# Mutating a minibinder against a YceI family protein

The target is a YceI family protein from Roseobacteraceae.

Target sequence: MALGIGQSLGLYRSDTGQTTAALESVASDWTVQSGQIGIAVTQFGSQTNGSFSDWTSAITFDETAKTGSVTTTINIASLSIGSVTSQALGAEYFDAATHPTAIYEGQISHIEADQYASTGTLTLKGQSIPVEFTFDLTIVDGLATMSGTTRLDRTDFGIGAADEGTLGFGVDVSLNLTAAR

Starting binder sequence: QYIEPKEEAKAVGLDMFDYLRKLRKKNGGKNKKAYDKLREKFKKKLGNMTEKDLKEIKKEFKKLAEEMKKAAEKQ

The predicted pose of the binder on its target:
Amino acid sequence: MALGIGQSLGLYRSDTGQTTAALESVASDWTVQSGQIGIAVTQFGSQTNGSFSDWTSAITFDETAKTGSVTTTINIASLSIGSVTSQALGAEYFDAATHPTAIYEGQISHIEADQYASTGTLTLKGQSIPVEFTFDLTIVDGLATMSGTTRLDRTDFGIGAADEGTLGFGVDVSLNLTAAR
Amino acid sequence: QYIEPKEEAKAVGLDMFDYLRKLRKKNGGKNKKAYDKLREKFKKKLGNMTEKDLKEIKKEFKKLAEEMKKAAEKQ
């Protein structure tokens, strides 16, 4: 018996609008209290920065075993990337109308000290690509603080043309969050 | 509302070079040298882009776009 239908929370507005459905709340072992997902790309040799304002993370993490899992869902239409926001959401780039979400699913393992890794798959614009992401994690009084960066190749997802001189292939992705149990 | 020339150039630049690239595909890849030259000029100017620079680049873009359209019509 599937109980998920009655468990869907209603839609709520994104930061930008009246036409984009907000992500549904998800059950999670650790609840995100604050955070930011940012991107940086080189455009004609100059850095351009953006961020997503509507995303969720379902996090399971065992402090003793120092292992866990994460599912992060990003509402692509929540992107703000300065003057190129409209273009970035368009068919040549993220194509948010056709591909409204990105989903990362990863397994968390410990490296050393406060350093961890997530090994998983990012599904974005209809393509699923392996992505590893190292991060720092500290837990004090039941509050987890996480910070990490990784670099993706936008051409793996068909985002924009393969014209490095116009828009660099590398996209730096940053994630910072706090979460509580 | 005033937008810094660099920020306007970033948005306009994406559209301009996407358009030129599509035209080049239609004309069998002709005008690659002119396309590359305009892109490098744009790249060099972007850090200190002025309204005058952007206006000049838009004129060069329009001229190149017309040349590419003529070449595509001959296909």
């Amino acid at each position: 018996m599937a109980l998920g239908i009655g468990q869907s929370l209603g839609l709520y507005r994104s930061d930008t609008g009246q036409t984009t459905a907000a992500l549904e709340s998800v059950a999670s072992d650790w609840t995100v209290q604050s955070g930011q997902i940012g991107i940086a790309v080189t455009q004609f040799g100059s850095q351009t920065n953006g961020s997503f304002s509507d995303w969720t993370s379902a996090i399971t993490f065992d402090e003793t075993a120092k292992t866990g899992s994460v599912t992060t869902t990003i509402n692509i239409a929540s992107l703000s990337i300065g003057s190129v926001t409209s273009q970035a959401l368009g068919a040549e780039y993220f194509d948010a109308a056709t591909h409204p979400t990105a989903i990362y699913e990863g397994q968390i393992s410990h490296i050393e000290a406060d350093q961890y890794a997530s090994t998983g798959t990012l599904t974005l614009k209809g393509q699923s690509i392996p992505v590893e992401f190292t991060f720092d994690l500290t837990i004090v009084d039941g509050l987890a603080t996480m910070s990490g960066t990784t670099r993706l190749d936008r051409t793996d997802f068909g985002i924009g043309a393969a014209d490095e001189g116009t828009l660099g292939f590398g996209v730096d992705v940053s994630l910072n969050l706090t979460a509580a149990r | 509302q005033y937008i810094e020339p660099k920020e306007e150039a970033k948005a306009v630049g994406l559209d301009m070079f996407d358009y030129l690239r599509k035209l080049r595909k239609k004309n069998g890849g002709k005008n690659k040298k002119a396309y590359d030259k305009l892109r490098e000029k744009f790249k060099k100017k972007l850090g200190n882009m002025t309204e005058k620079d952007l206006k000049e680049i838009k004129k060069e873009f329009k001229k190149l776009a017309e040349e590419m359209k003529k070449a595509a019509e001959k296909q």

All structures and effects on binding described here are computed predictions, not laboratory measurements.

## K to E at position 10, R to K at position 21

Predicted binding is much weaker than for the starting design, and the model cannot place this variant reliably. In the binder's first helix, K10 hydrogen-bonds to target Q43, Q47 and T48, while R21 forms a salt bridge with target D163. Lysine keeps the charge at 21, so the charge reversal at 10 is the likelier cause.

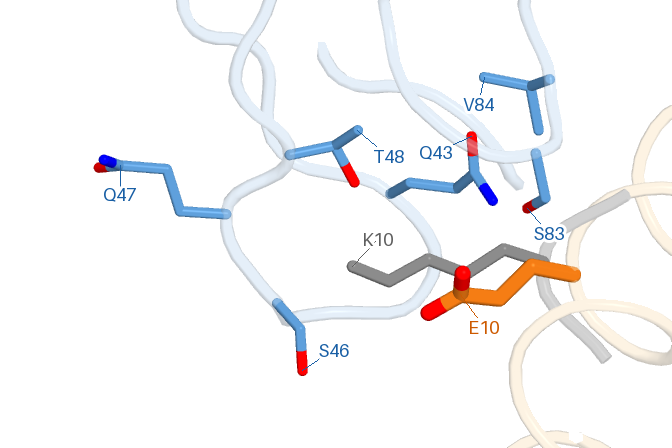
K to E at position 10 near target Q43, Q47 and T48, with the old side chain gray, the new one orange and target residues blue. The close-ups each come from a single predicted structure, whose polar contacts are dashed; the description keeps to bonds found in a majority of the models.

## R to H at position 39, F to D at position 42

This variant is predicted to bind far worse, with no dependable placement. Both original residues sit in the binder's second helix against target F44, and R39 also pairs with target D163. Histidine probably cannot sustain that salt bridge, and aspartate is a poor neighbour for an aromatic ring.

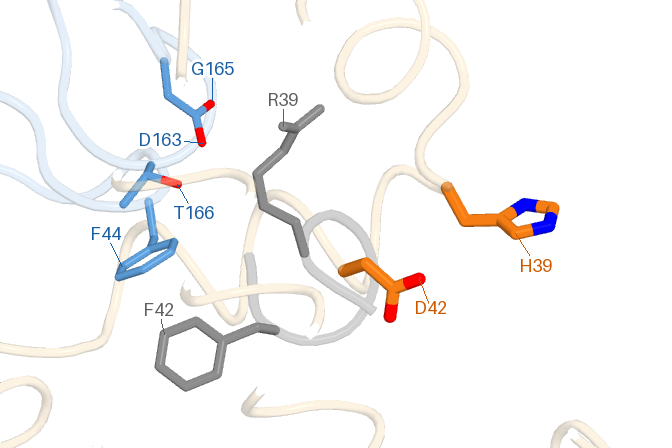
Mutations at 39 and 42, overlaid on the earlier pose, near target F44 and D163.

## D to Q at position 15, R to L at position 21

The modelled interaction is essentially unchanged. Either residue at binder position 15 only grazes target Q87. Leucine at 21 gives up the salt bridge to target D163 and most contact with A161, suggesting that these are dispensable. The starting design remains the running best.

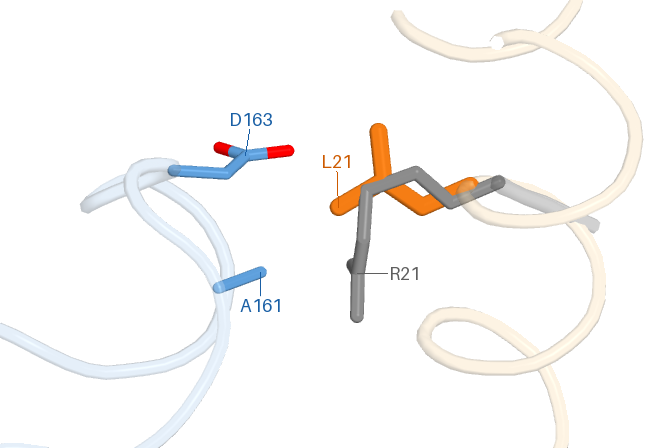
R to L at position 21 beside target A161 and D163.

## E to N at position 7, Y to I at position 35

Predicted binding is far weaker, and the binder's position becomes uncertain. Originally, binder E7 hydrogen-bonds to target S83, and binder Y35 to target D163. Asparagine can still form hydrogen bonds but isoleucine's side chain cannot, which tentatively implicates position 35.

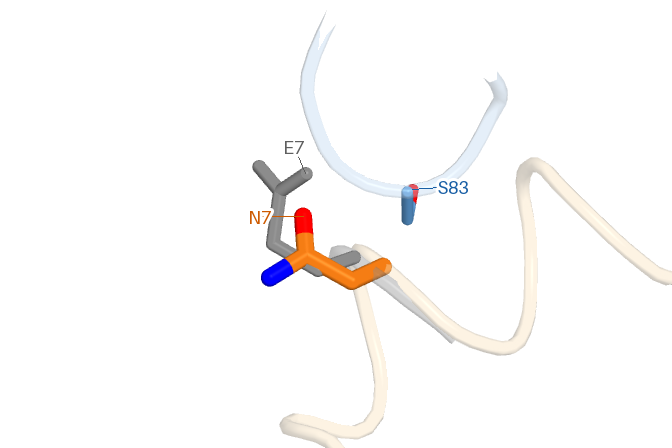
E to N at position 7, overlaid on the earlier pose, beside target S83.

## K to E at position 10, L to N at position 14

The modelled interaction gets much weaker, leaving no trustworthy arrangement. Besides repeating the charge reversal at 10, this variant replaces a binder leucine nestled among target Q43, V84 and Y93. A polar amide probably suits that largely nonpolar spot poorly, though either mutation could be responsible.

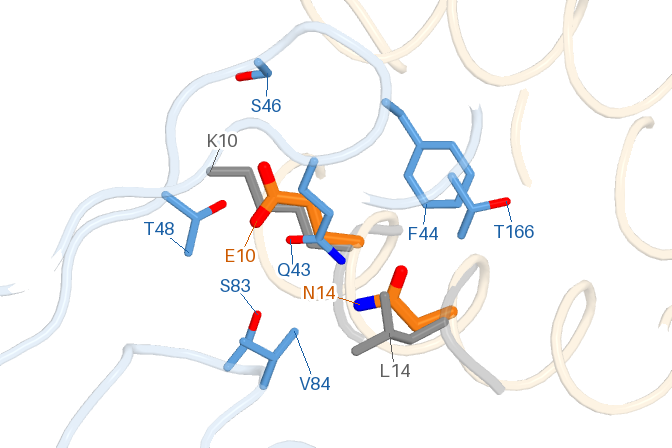
Mutations at 10 and 14, overlaid on the earlier pose, near target Q43, T48 and V84.

## E to D at position 7, R to L at position 21

This variant is predicted to bind about as well as the running best. Binder D7 retains only the backbone hydrogen bond to target S83, and binder K6 loses its bond to target S46. Once again, the salt bridge from position 21 disappears at no apparent cost.

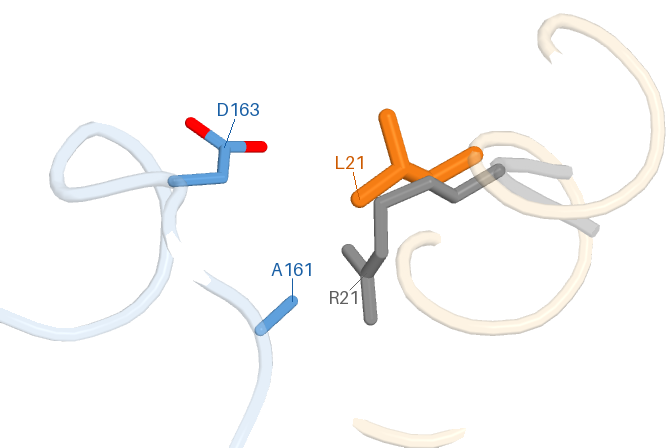
R to L at position 21 near target A161 and D163.

## G to D at position 13, D to M at position 18

Predicted binding is much weaker, and no reliable complex emerges. Binder G13 lies just within reach of target F44, so aspartate may crowd the ring with a charged group. Methionine at 18 also removes the carboxylate that hydrogen-bonds to target Y93.

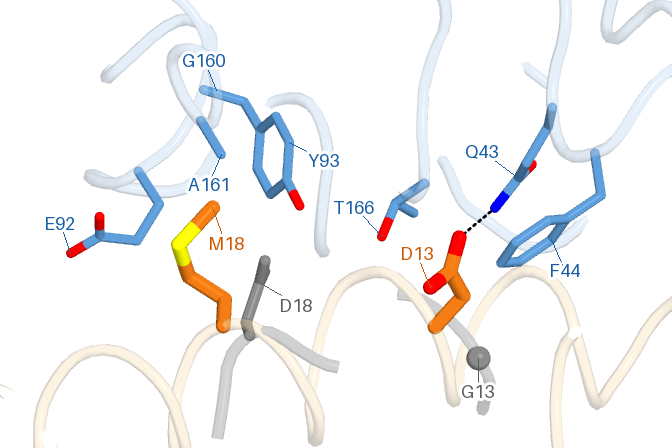
Mutations at 13 and 18 near target F44, E92 and Y93.

## F to R at position 42, L to R at position 46

The pair is predicted to bind far worse, and the model finds no convincing placement. Binder F42 and L46, one helical turn apart, both rest against target F44. Arginines plausibly spoil this hydrophobic shelter and bring like charges close together.

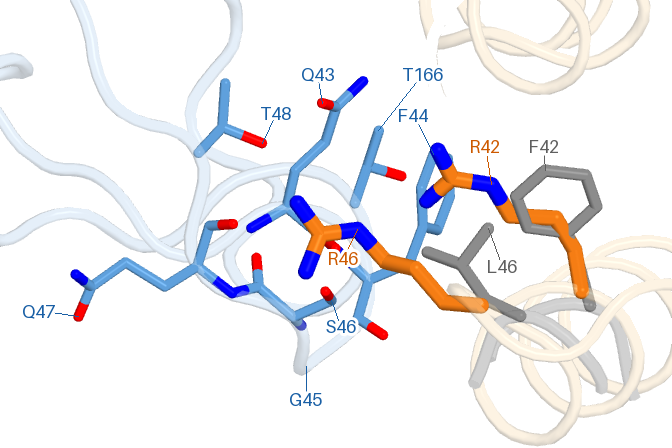
Arginines at 42 and 46, overlaid on the earlier pose, near target F44 and S46.

## K to L at position 10, F to I at position 42

Predicted binding is stronger, and both mutations carry forward into a new running best. Binder L10 keeps the packing and backbone hydrogen bond with target Q43 but drops lysine's bonds to Q47 and T48, which therefore seem unnecessary. Binder I42 still meets target F44, and binder D18 now also leans on target Y93. A better hydrophobic fit may explain the gain, but neither mutation can be credited alone.

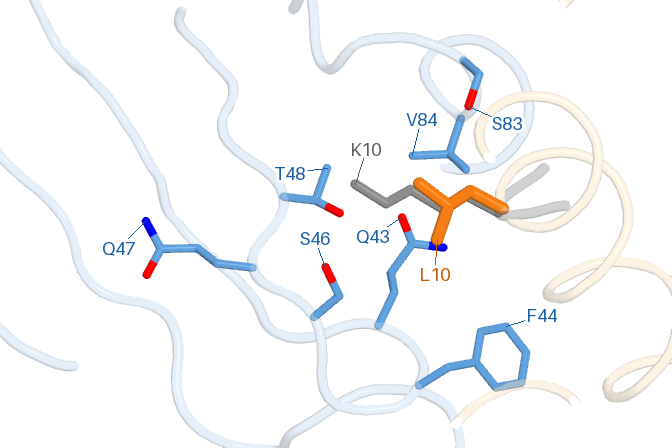
K to L at position 10 near target Q43, Q47 and T48.

## D to L at position 15, I to F at position 42

The modelled interaction gets far weaker. In the running best, binder D15 now hydrogen-bonds to target Q87; leucine keeps the contact but loses the bond. The restored F42 still touches target F44, yet binder L14 loses its packing with target V84, as does D18 with target Y93. The lost bond or the bulkier ring may unsettle the first helix.

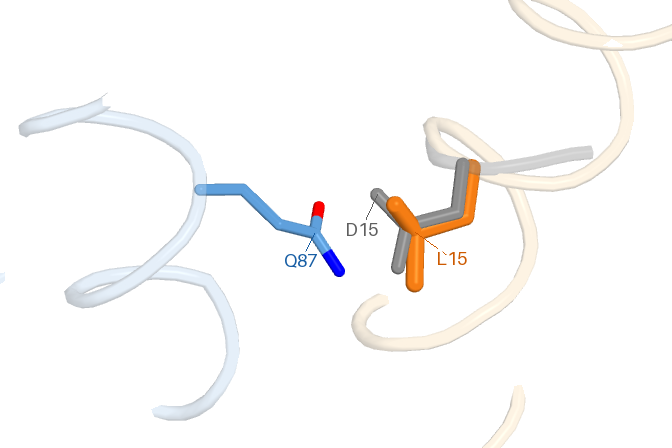
D to L at position 15 beside target Q87.

## A to M at position 11, L to S at position 14

This variant is predicted to bind much worse and cannot be positioned with confidence. Binder A11 fits against target S83, with a backbone hydrogen bond to Q87, and may have little room to grow. Serine at 14 would strip away most of the hydrophobic surface facing target V84 and Y93.

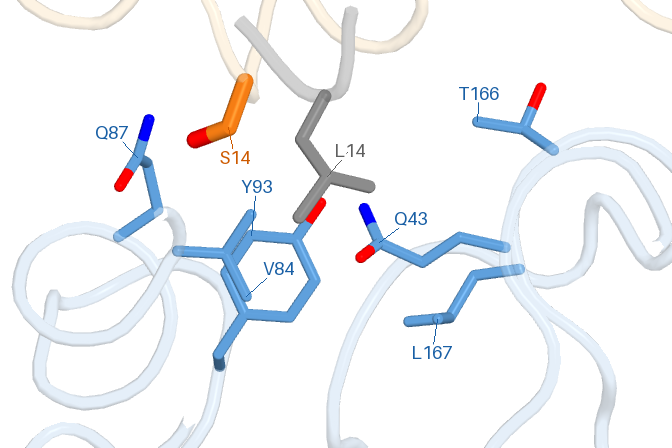
L to S at position 14, overlaid on the earlier pose, near target V84, Q87 and Y93.

## G to I at position 13, R to F at position 21

Predicted binding is far weaker, despite added packing. Binder I13 and L10 now press on target F44, and binder F21 lies against target A161 and D163 without a salt bridge. However, hydrogen bonds from binder E7 to target S83 and from L10 to target Q43 are lost. Bulk at 13 may wedge the helix out of place.

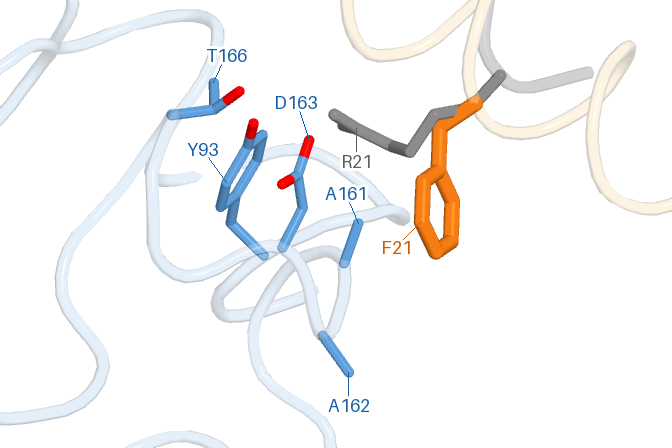
R to F at position 21 near target A161 and D163.

## E to L at position 7, Y to Q at position 35

The modelled interaction gets weaker. Binder L7 keeps just the backbone bond to target S83, and Q35 no longer reaches target D163. New contacts, from binder L14 to target Q87 and binder R39 to target T166, do not compensate. Since aspartate at 7 lost the same bond without apparent harm, the missing tyrosine is the stronger suspect.

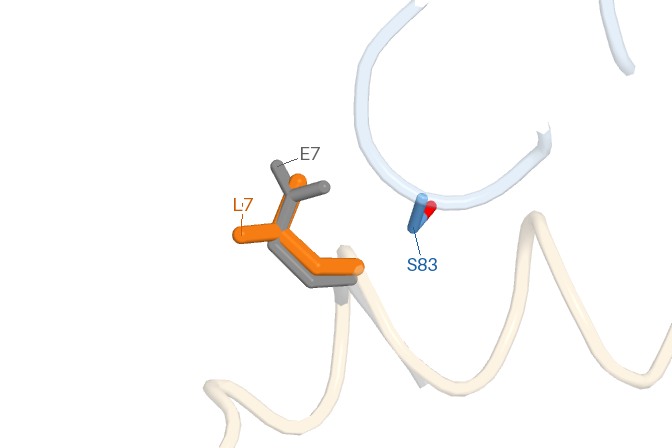
E to L at position 7 beside target S83.

## L to V at position 14, Y to H at position 35

These mutations are predicted to bind worse than the running best. The shorter binder V14 keeps target Y93 but trades V84 for Q87, while H35 makes no lasting target contact. Binder L10 also loses its backbone bond to target Q43. Both replacements may simply lack reach.

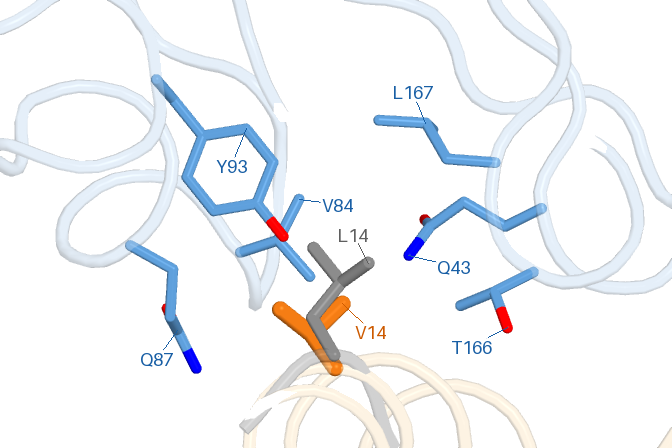
L to V at position 14 near target V84, Q87 and Y93.

## G to L at position 13, K to M at position 43

Predicted binding is much weaker. Binder M43 lies along target F44 as lysine did, and L13 now presses on that ring too. As with isoleucine at 13, binder L10 loses its backbone bond to target Q43. The repetition suggests that glycine allows a close approach, although position 13 is never changed alone.

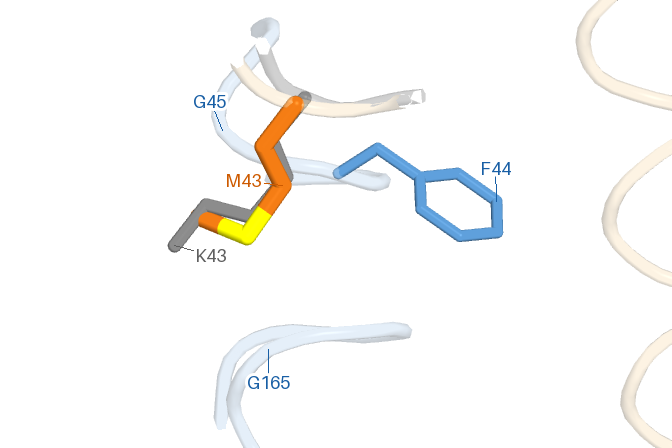
K to M at position 43, with the old binder overlaid on the new pose, near target F44 and G45.

## E to A at position 7, G to D at position 47

This variant is predicted to bind better and becomes the running best, keeping both mutations. Binder A7 retains only the backbone bond to target S83. In a binder loop, D47 brushes target S46, where glycine made no steady contact. These small changes do not clearly explain the gain.

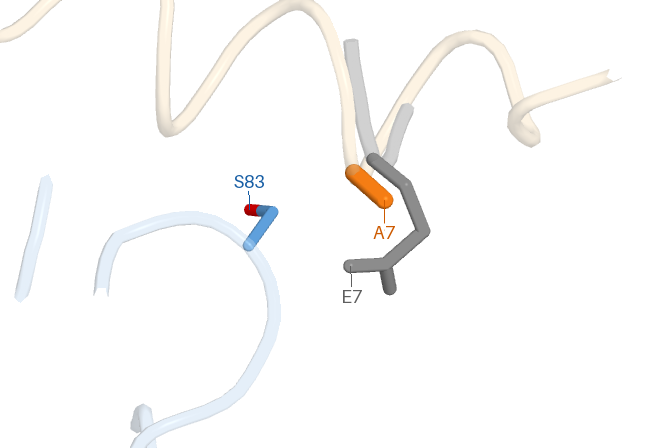
E to A at position 7 beside target S83.

## L to I at position 46

The modelled interaction gets stronger, and this mutation is carried forward. In the running best, binder L46 only skims target Q43, F44 and S46, whereas isoleucine settles against S46. Its branch closer to the backbone probably fits this surface better, and here the gain belongs to a single mutation.

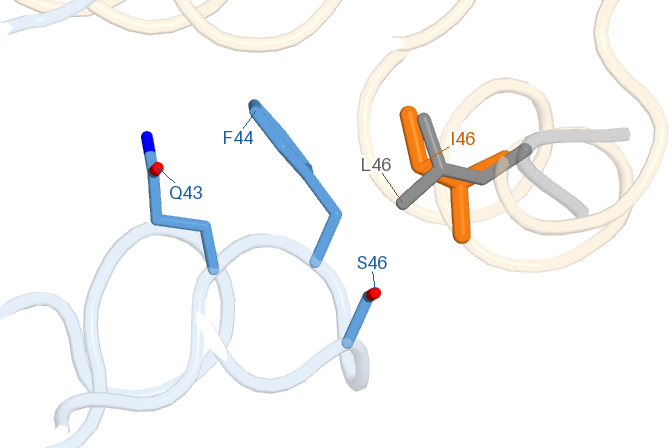
L to I at position 46 near target Q43, F44 and S46.

## A to E at position 7

Predicted binding stays about the same, so alanine remains. Glutamate restores its extra hydrogen bond to target S83, but binder D15 loses its contacts with target Q87, perhaps an even trade. This hints that the earlier paired gain owed more to D47 than to A7.

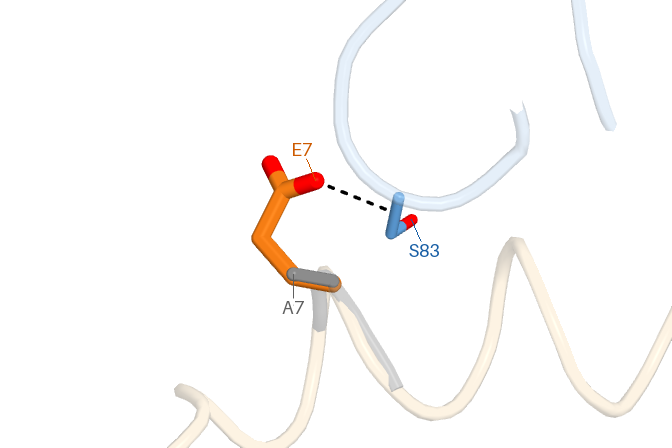
A to E at position 7 beside target S83.

## The final design

The overall best carries A7, L10, I42, I46 and D47. It is predicted to bind far better than the start, with a confidently modelled interface.

Final binder sequence: QYIEPKAEALAVGLDMFDYLRKLRKKNGGKNKKAYDKLREKIKKKIDNMTEKDLKEIKKEFKKLAEEMKKAAEKQ

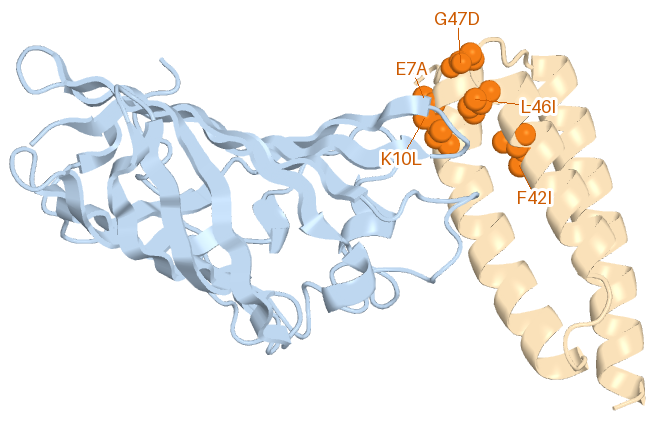
The final complex, with the target pale blue, the binder pale orange and side chains that differ from the start as orange spheres.

## What the target wants from a binder

The predictions favor hydrophobic surroundings for target F44, supplied by binder F17, I42 and the carbon stems of R39 and K43. Nearby, they favor leucine at binder position 10 against target Q43 and isoleucine at 46 against target S46. Leucine at 14 suits target V84 and Y93, and glycine at 13 and alanine at 11 appear to allow a close fit.

The favored polar contacts are binder D15 with target Q87, D18 with target Y93, and Y35 and R39 with target D163. Binder positions 7 and 21 seem more forgiving.

The predictions argue against glutamate at 10, larger residues at 11 or 13, polar or shorter residues at 14, charges at 42 or 46, and replacing Y35. Most of this evidence comes from paired mutations, so the preference at any one position is an inference.